Substitutions in a minibinder against a MarR family regulator

The target, a DNA-binding MarR family transcriptional regulator: MTGIYDDALRPVGLKITQLSLLRALDRLGAATYKEIAAEVALDKTTISRNIKLLIDSGWVTISGEEDARYKVAKLSPSGIRMLRDAEPHWRNAQTQVEREMKKFLKGPAKAALLEALETLQQVGSERRG

The starting binder, of 67 residues: SKKKLLKQFEKFYKEFKKSGSPIVKSMAPVILDPIKALKTNEPEDQAAAYASREILKEVVLKLEKNQ

This is the structural model for those sequences.
Amino acid sequence: MTGIYDDALRPVGLKITQLSLLRALDRLGAATYKEIAAEVALDKTTISRNIKLLIDSGWVTISGEEDARYKVAKLSPSGIRMLRDAEPHWRNAQTQVEREMKKFLKGPAKAALLEALETLQQVGSERRG
Amino acid sequence: SKKKLLKQFEKFYKEFKKSGSPIVKSMAPVILDPIKALKTNEPEDQAAAYASREILKEVVLKLEKNQ
């Protein structure tokens, strides 16, 4: 749980995990579950489950064929507004974190953290079996 | 390997938690999300780890551009 970010987003009623996926869809425009999974380096089961929650909240719409492989997810007008409304709250929290982390993370530690995050992304992209 | 990666994140967790900065300490839970995802491999933990990875990566990349 990313408490400081969920606290910052509370005024707009959004969790940081939801914001992250909405931001991914904003980058993609309209995307199949396969395309979303590749973008965020998560498996399709995780993506399908989380996108369903966003649809239930009204922020994502699904269009296309009955076959799930060809269904396309995109931000609804409400989802686009949610991203815009969330932006200043997110930016305020992120700026504070960046300022403090600049003092805390120096060269070697910064590089090591980035490498660990990229490795974690690679693990997330691999199928589980 | 997962074991090596887990050890790396656990080290960062300890370092964040020890910080005298309240904001850096508040980021220790963000480090826990990758740790949980590596240990449990559950979908909910994986989604949380994605959000935390994006947050941390944006922070680190911003610091590289400014340094």
């Amino acid at each position: 749980m990313t408490g400081i970010y969920d606290d910052a987003l509370r005024p707009v009623g959004l969790k940081i995990t939801q914001l992250s996926l909405l931001r991914a869809l904003d980058r993609l425009g309209a995307a199949t579950y396969k395309e979303i999974a590749a973008e965020v380096a998560l498996d399709k089961t995780t993506i399908s489950r989380n996108i369903k929650l966003l649809i239930d909240s009204g922020w994502v719409t699904i269009s296309g064929e009955e076959d799930a492989r060809y269904k396309v997810a995109k931000l609804s007008p409400s989802g686009i507004r949610m991203l815009r409304d969330a932006e200043p709250h997110w930016r305020n929290a992120q700026t504070q974190v960046e300022r403090e982390m600049k003092k805390f993370l120096k060269g070697p530690a910064k590089a090591a953290l980035l490498e660990a995050l990229e490795t974690l992304q690679q693990v997330g992209s691999e199928r589980r079996g | 390997s997962k074991k090596k990666l887990l050890k790396q994140f656990e080290k960062f967790y300890k370092e964040f938690k020890k910080s005298g900065s309240p904001i850096v300490k508040s980021m220790a839970p963000v480090i826990l999300d990758p740790i949980k995802a590596l240990k449990t491999n559950e979908p909910e933990d994986q989604a949380a780890a994605y959000a935390s990875r994006e947050i941390l990566k944006e922070v680190v990349l911003k610091l590289e551009k400014n340094q």

The site was mostly helical. The binder's first helix lay against the target between M101 and L120, and its second reached the target's N-terminus, the stretch from Q96 to F104, and L120. Its third ran from the target's V40 and L42, past I16 and W90, to K110. All structures and outcomes here were computed, with each effect inferred by comparing predicted interfaces, and none was measured.

1. Binding was evaluated for E to D at position 64, which was predicted neither to help nor to hurt. In the third helix, E64 had rested against target K110, and the shorter aspartate formed a salt bridge with it. Elsewhere, a bridge to target R27 appeared and one to R49 vanished, perhaps evening things out. The starting binder remained the working design.

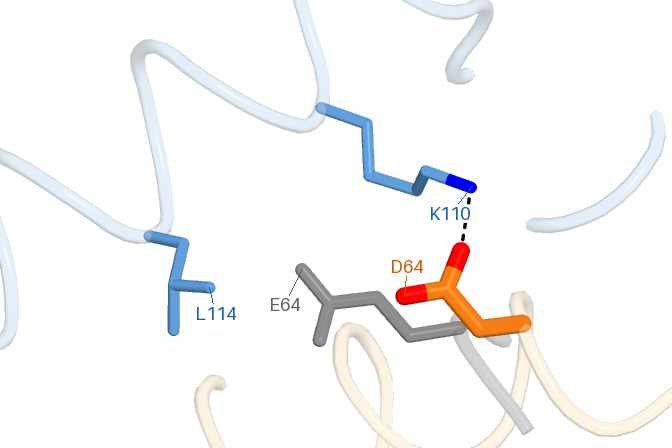
E to D at position 64 near target K110 and L114, with the old side chain gray, the new one orange and target residues blue. These views use one predicted model apiece and draw its polar contacts as dashes; only those that persist from model to model count as bonds in the text.

2. Carrying M to E at position 27, the binder was expected to attach much less firmly. The second-helix methionine had packed against target Y5 and V97, whereas glutamate met I4 and V97 and lost the tyrosine. Placing a charge among these largely nonpolar side chains was probably costly. The methionine stayed.

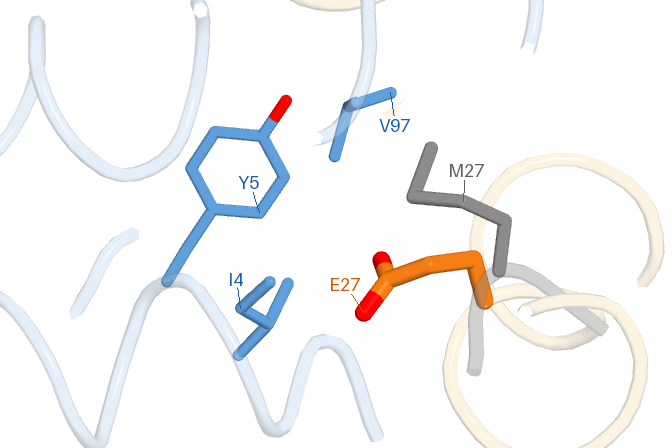
M to E at position 27, with target I4, Y5 and V97.

3. What V to H at position 30 produced was tighter predicted binding. Valine, in the second helix, had touched target T2. Histidine instead lay against G3 and Y5 and hydrogen-bonded to the backbone of I4, while binder S26 gained a backbone hydrogen bond with I4. A ring that can both pack and bond seemed to suit the target's N-terminal segment. This variant became the working design.

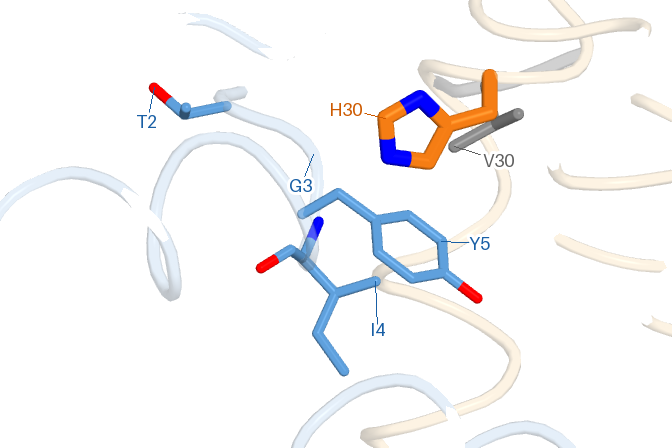
V to H at position 30, with target T2, G3, I4 and Y5.

4. Binding was evaluated for F to V at position 12, Q to H at position 46 and K to H at position 62, which together hurt it badly in the prediction. In the first helix, valine kept target L113 but lost A112. In the third, position 46 remained marginal, and H62 replaced a salt bridge to target E98 with a hydrogen bond. Either the reduced nonpolar cover or the lost charge pair could have mattered. None of the substitutions was kept.

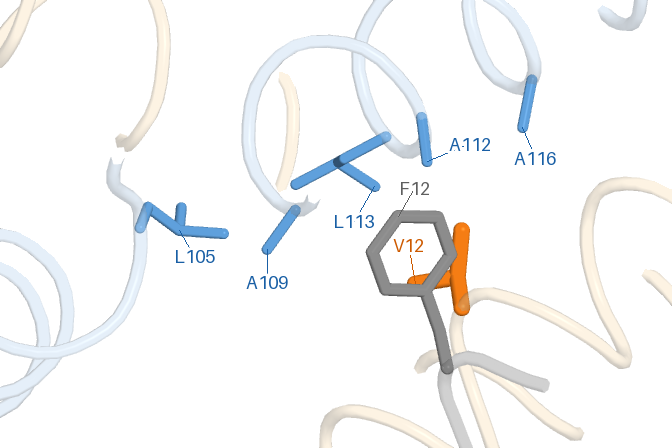
F to V at position 12, with target L105, A109, A112, L113 and A116.

5. With S to N at position 21, the binder was predicted to hold about as firmly as the working design. Both small polar residues hydrogen-bonded to target E100 from the loop after the first helix. Asparagine added some packing there, while binder S19 lost touch with target F104. Serine was retained.

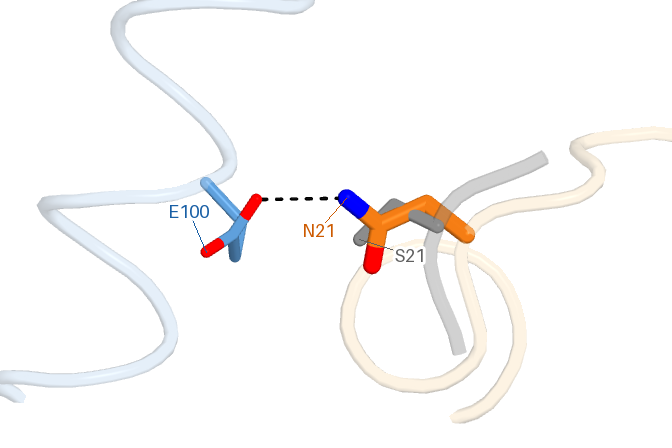
S to N at position 21, with target E100.

6. V to T at position 59 left modelled binding essentially unaltered. The third-helix valine had packed against target V97 and M101. Threonine, similar in shape, kept M101 and hydrogen-bonded to Q94, which may have offset the loss of V97. The working design did not change.

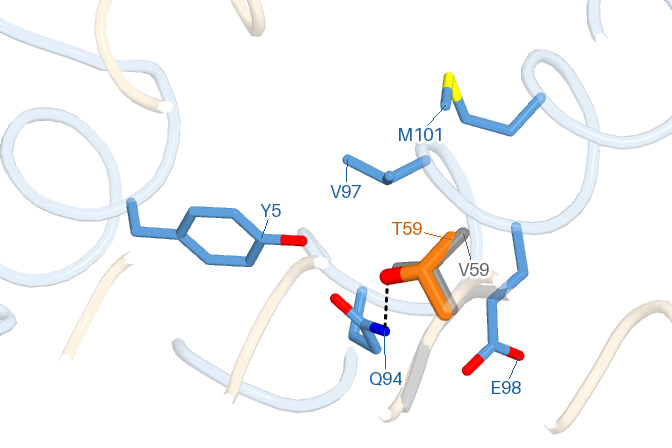
V to T at position 59, with target Y5, Q94, V97, E98 and M101.

7. Binding was evaluated for L to Y at position 5, A to G at position 28 and L to D at position 63, a combination predicted to hurt greatly. Tyrosine in the first helix lost target L120, and glycine, which tends to destabilize helices, made no lasting contact. Near the binder's C-terminus, aspartate paired with target K110 and touched L105 but gave up the leucine's packing on E98, M101 and K102. Any of these could have contributed, and the variant was dropped.

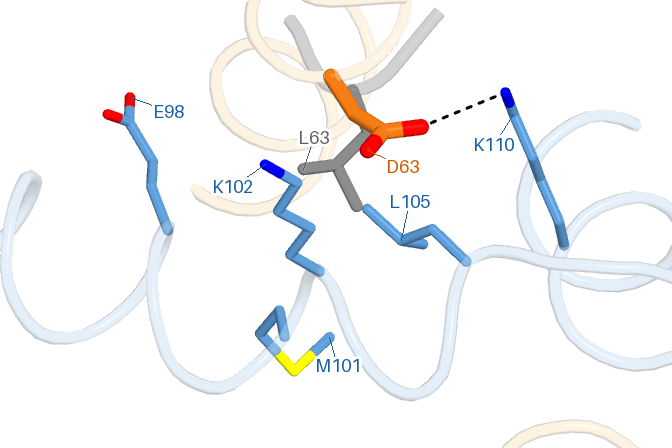
L to D at position 63, with target E98, M101, K102, L105 and K110.

8. Carrying L to W at position 5, I to L at position 55 and V to D at position 60, the binder was expected to attach far less firmly. Tryptophan reached target E115 but lost L120. In the third helix, L55 kept the isoleucine's partners and added target Q94, while D60 formed a salt bridge with K110 and lost L113. Lost contact with the target's leucines was a plausible cause, although no substitution was isolated. All were discarded.

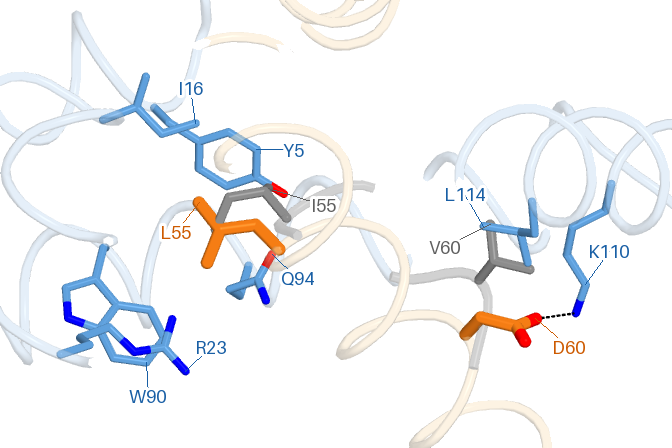
I to L at position 55 and V to D at position 60, with target Y5, I16, R23, W90, Q94, K110 and L114.

9. What I to A at position 55 produced was stronger computed binding. Alanine gave up target I16, kept Y5 and W90, and made a backbone hydrogen bond to Q94, while binder E58 gained a hydrogen bond to W90. The smaller side chain may have let the third helix settle more comfortably. Leucine had made the same Q94 bond in variant 8, so that bond did not require a small residue. Alanine joined H30 in the working design.

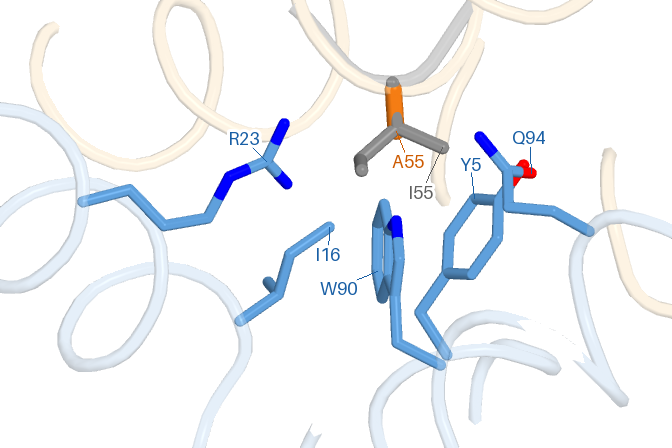
I to A at position 55, with target Y5, I16, R23, W90 and Q94.

10. Binding was evaluated for F to L at position 12, I to V at position 31 and Y to M at position 50, which together made little predicted difference. L12 only grazed target L113, and V31 lost an already faint contact with it. In the third helix, methionine gave up the tyrosine's hydrogen bond to target R27 but kept S20, V40 and L42 and added L21. Gains and losses may have cancelled, and the working design stood.

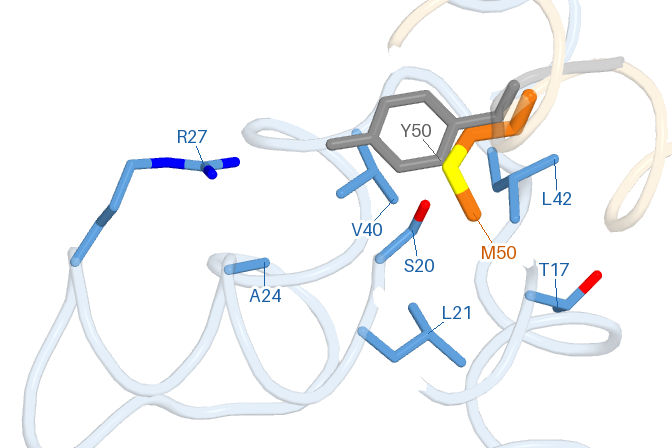
Y to M at position 50, with target T17, S20, L21, A24, R27, V40 and L42.

11. With V to A at position 59, the binder was predicted to attach less firmly. Valine had spanned target V97, E98 and M101, but alanine reached only V97. Since threonine had been tolerated, this position appeared to need valine-like bulk more than a strictly nonpolar side chain. Valine was kept.

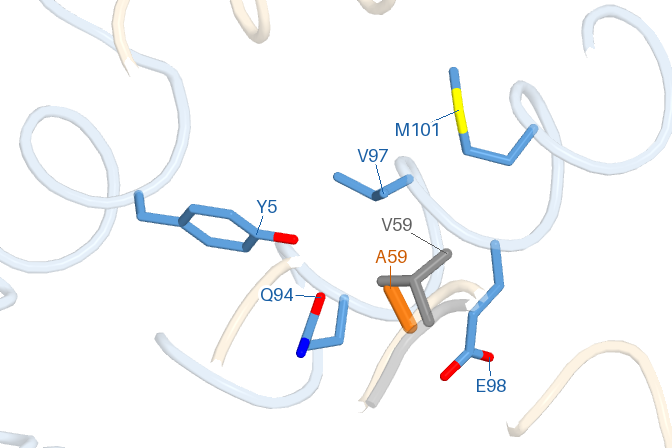
V to A at position 59, with target Y5, Q94, V97, E98 and M101.

12. S to N at position 21, now made in the design containing A55, produced much the same predicted binding. Asparagine again preserved the hydrogen bond to target E100 and added packing against it, suggesting that either polar residue served. It was not adopted.

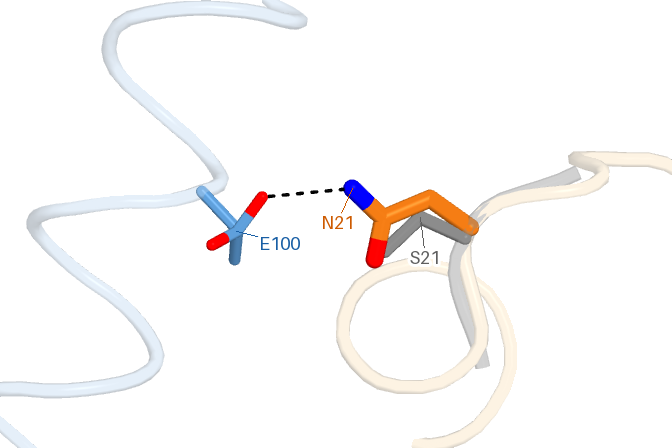
S to N at position 21 in the A55 design, with target E100.

13. Binding was evaluated for L to K at position 38, which hurt it severely in the model. The second-helix leucine had packed against target L120, whereas lysine ended up beside the likewise positive R127. The binder shifted on the target, and its first helix lost contacts with A112, L117 and L120. Lost nonpolar packing and charge repulsion probably both contributed. The leucine stayed.

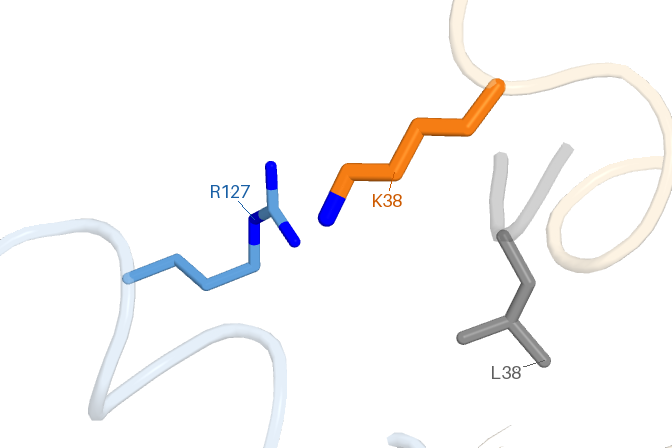
L to K at position 38 near target R127, with the old binder laid onto the new pose.

14. Carrying P to M at position 29, the binder was expected to attach with roughly equal firmness. The second-helix proline had touched target G3, and methionine extended this to M1 and T2. Binder S26 and M27 lost their contacts with target I4, possibly cancelling the gain. The substitution was not carried forward.

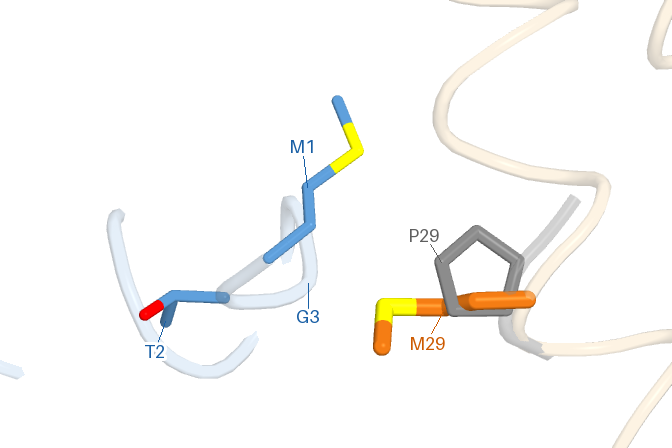
P to M at position 29, with target M1, T2 and G3.

15. What F to Y at position 12, E to D at position 44 and L to P at position 56 produced was far weaker predicted binding. The original residues had met target A112 and L113, R49, and L117, respectively. The variant could not be placed reliably on the target, so its contacts were unknown. A proline disrupting the middle of the third helix was the likeliest cause on general grounds, but it was not tested alone. The working design was retained.

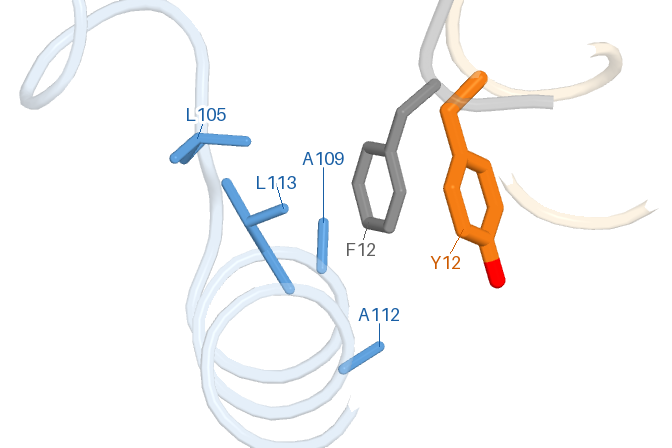
F to Y at position 12, with target L105, A109, A112 and L113, and the variant laid onto the earlier design's pose.

16. Binding was evaluated for E to D at position 15, which had no clear predicted effect. Both acidic residues merely brushed target F104 from the first helix, so shortening the side chain probably changed little. Glutamate remained.

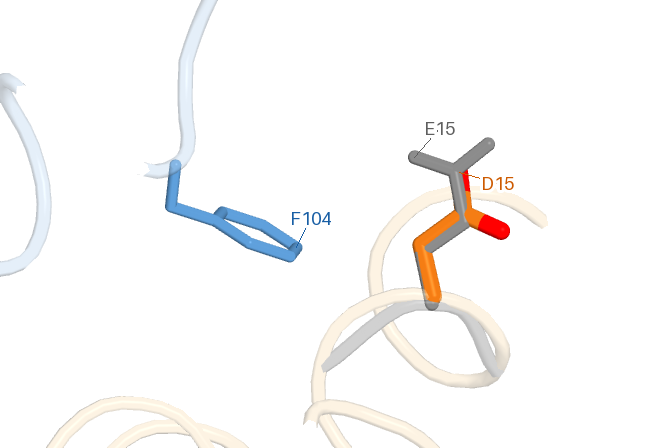
E to D at position 15, with target F104.

17. Carrying P to K at position 29, A to I at position 47 and E to A at position 64, the binder was predicted to attach more firmly. K29 added target M1 to its contact with G3, and A64 nearly let go of K110. Early in the third helix, A47 had scarcely reached the target, whereas isoleucine packed against T17, L21, L42 and N50. Filling that space was an appealing explanation, but the gain could be assigned only to the set. All three substitutions entered the working design.

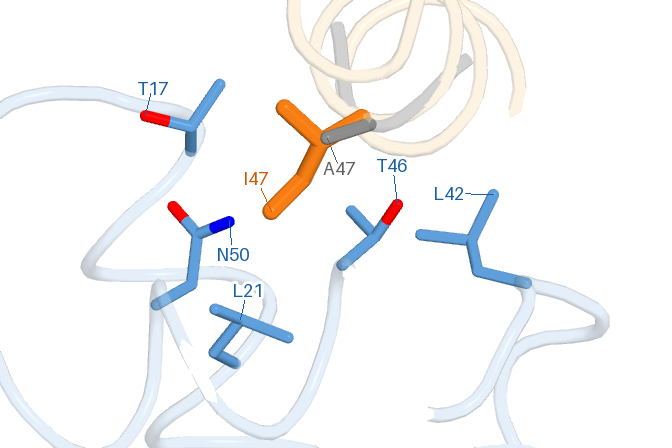
A to I at position 47, with target T17, L21, L42, T46 and N50.

That variant was the best overall, combining K29, H30, I47, A55 and A64. Its interface was modelled with confidence, and its predicted binding was far stronger than that of the starting binder.

The final sequence: SKKKLLKQFEKFYKEFKKSGSPIVKSMAKHILDPIKALKTNEPEDQIAAYASREALKEVVLKLAKNQ

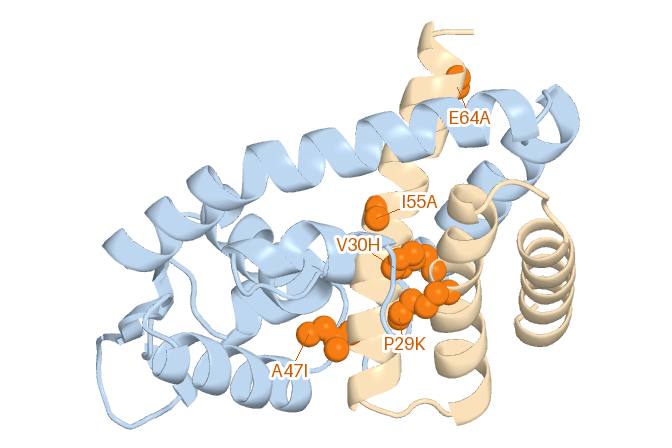
The final complex, with the target pale blue, the binder pale orange and the side chains that differ from the start as orange spheres.

The predictions favored a broad nonpolar interface. Binder L5, F9, F12, L38, L56 and V60 covered the target helix bearing L113, L117 and L120, while binder F16, V24, M27, V59 and L63 covered target V97, M101 and F104. Among these, single substitutions supported nonpolar residues at positions 27 and 38 and valine-sized bulk at 59. They also favored histidine at position 30, against target Y5, and a small residue at 55, against Y5 and W90. Isoleucine at 47, beside target L21 and L42, was favored only as part of a combination. Position 21 accepted serine or asparagine facing target E100, and conservative changes at 15 and 64 mattered little.

The predictions argued most directly against glutamate at position 27, lysine at 38 and alanine at 59. Large aromatics at 5, aspartate at 60 or 63 and proline at 56 also warranted caution, though each appeared only alongside other substitutions. No variant that gained a salt bridge to target K110 was predicted to bind better, so the results gave no reason to trade nonpolar packing for one.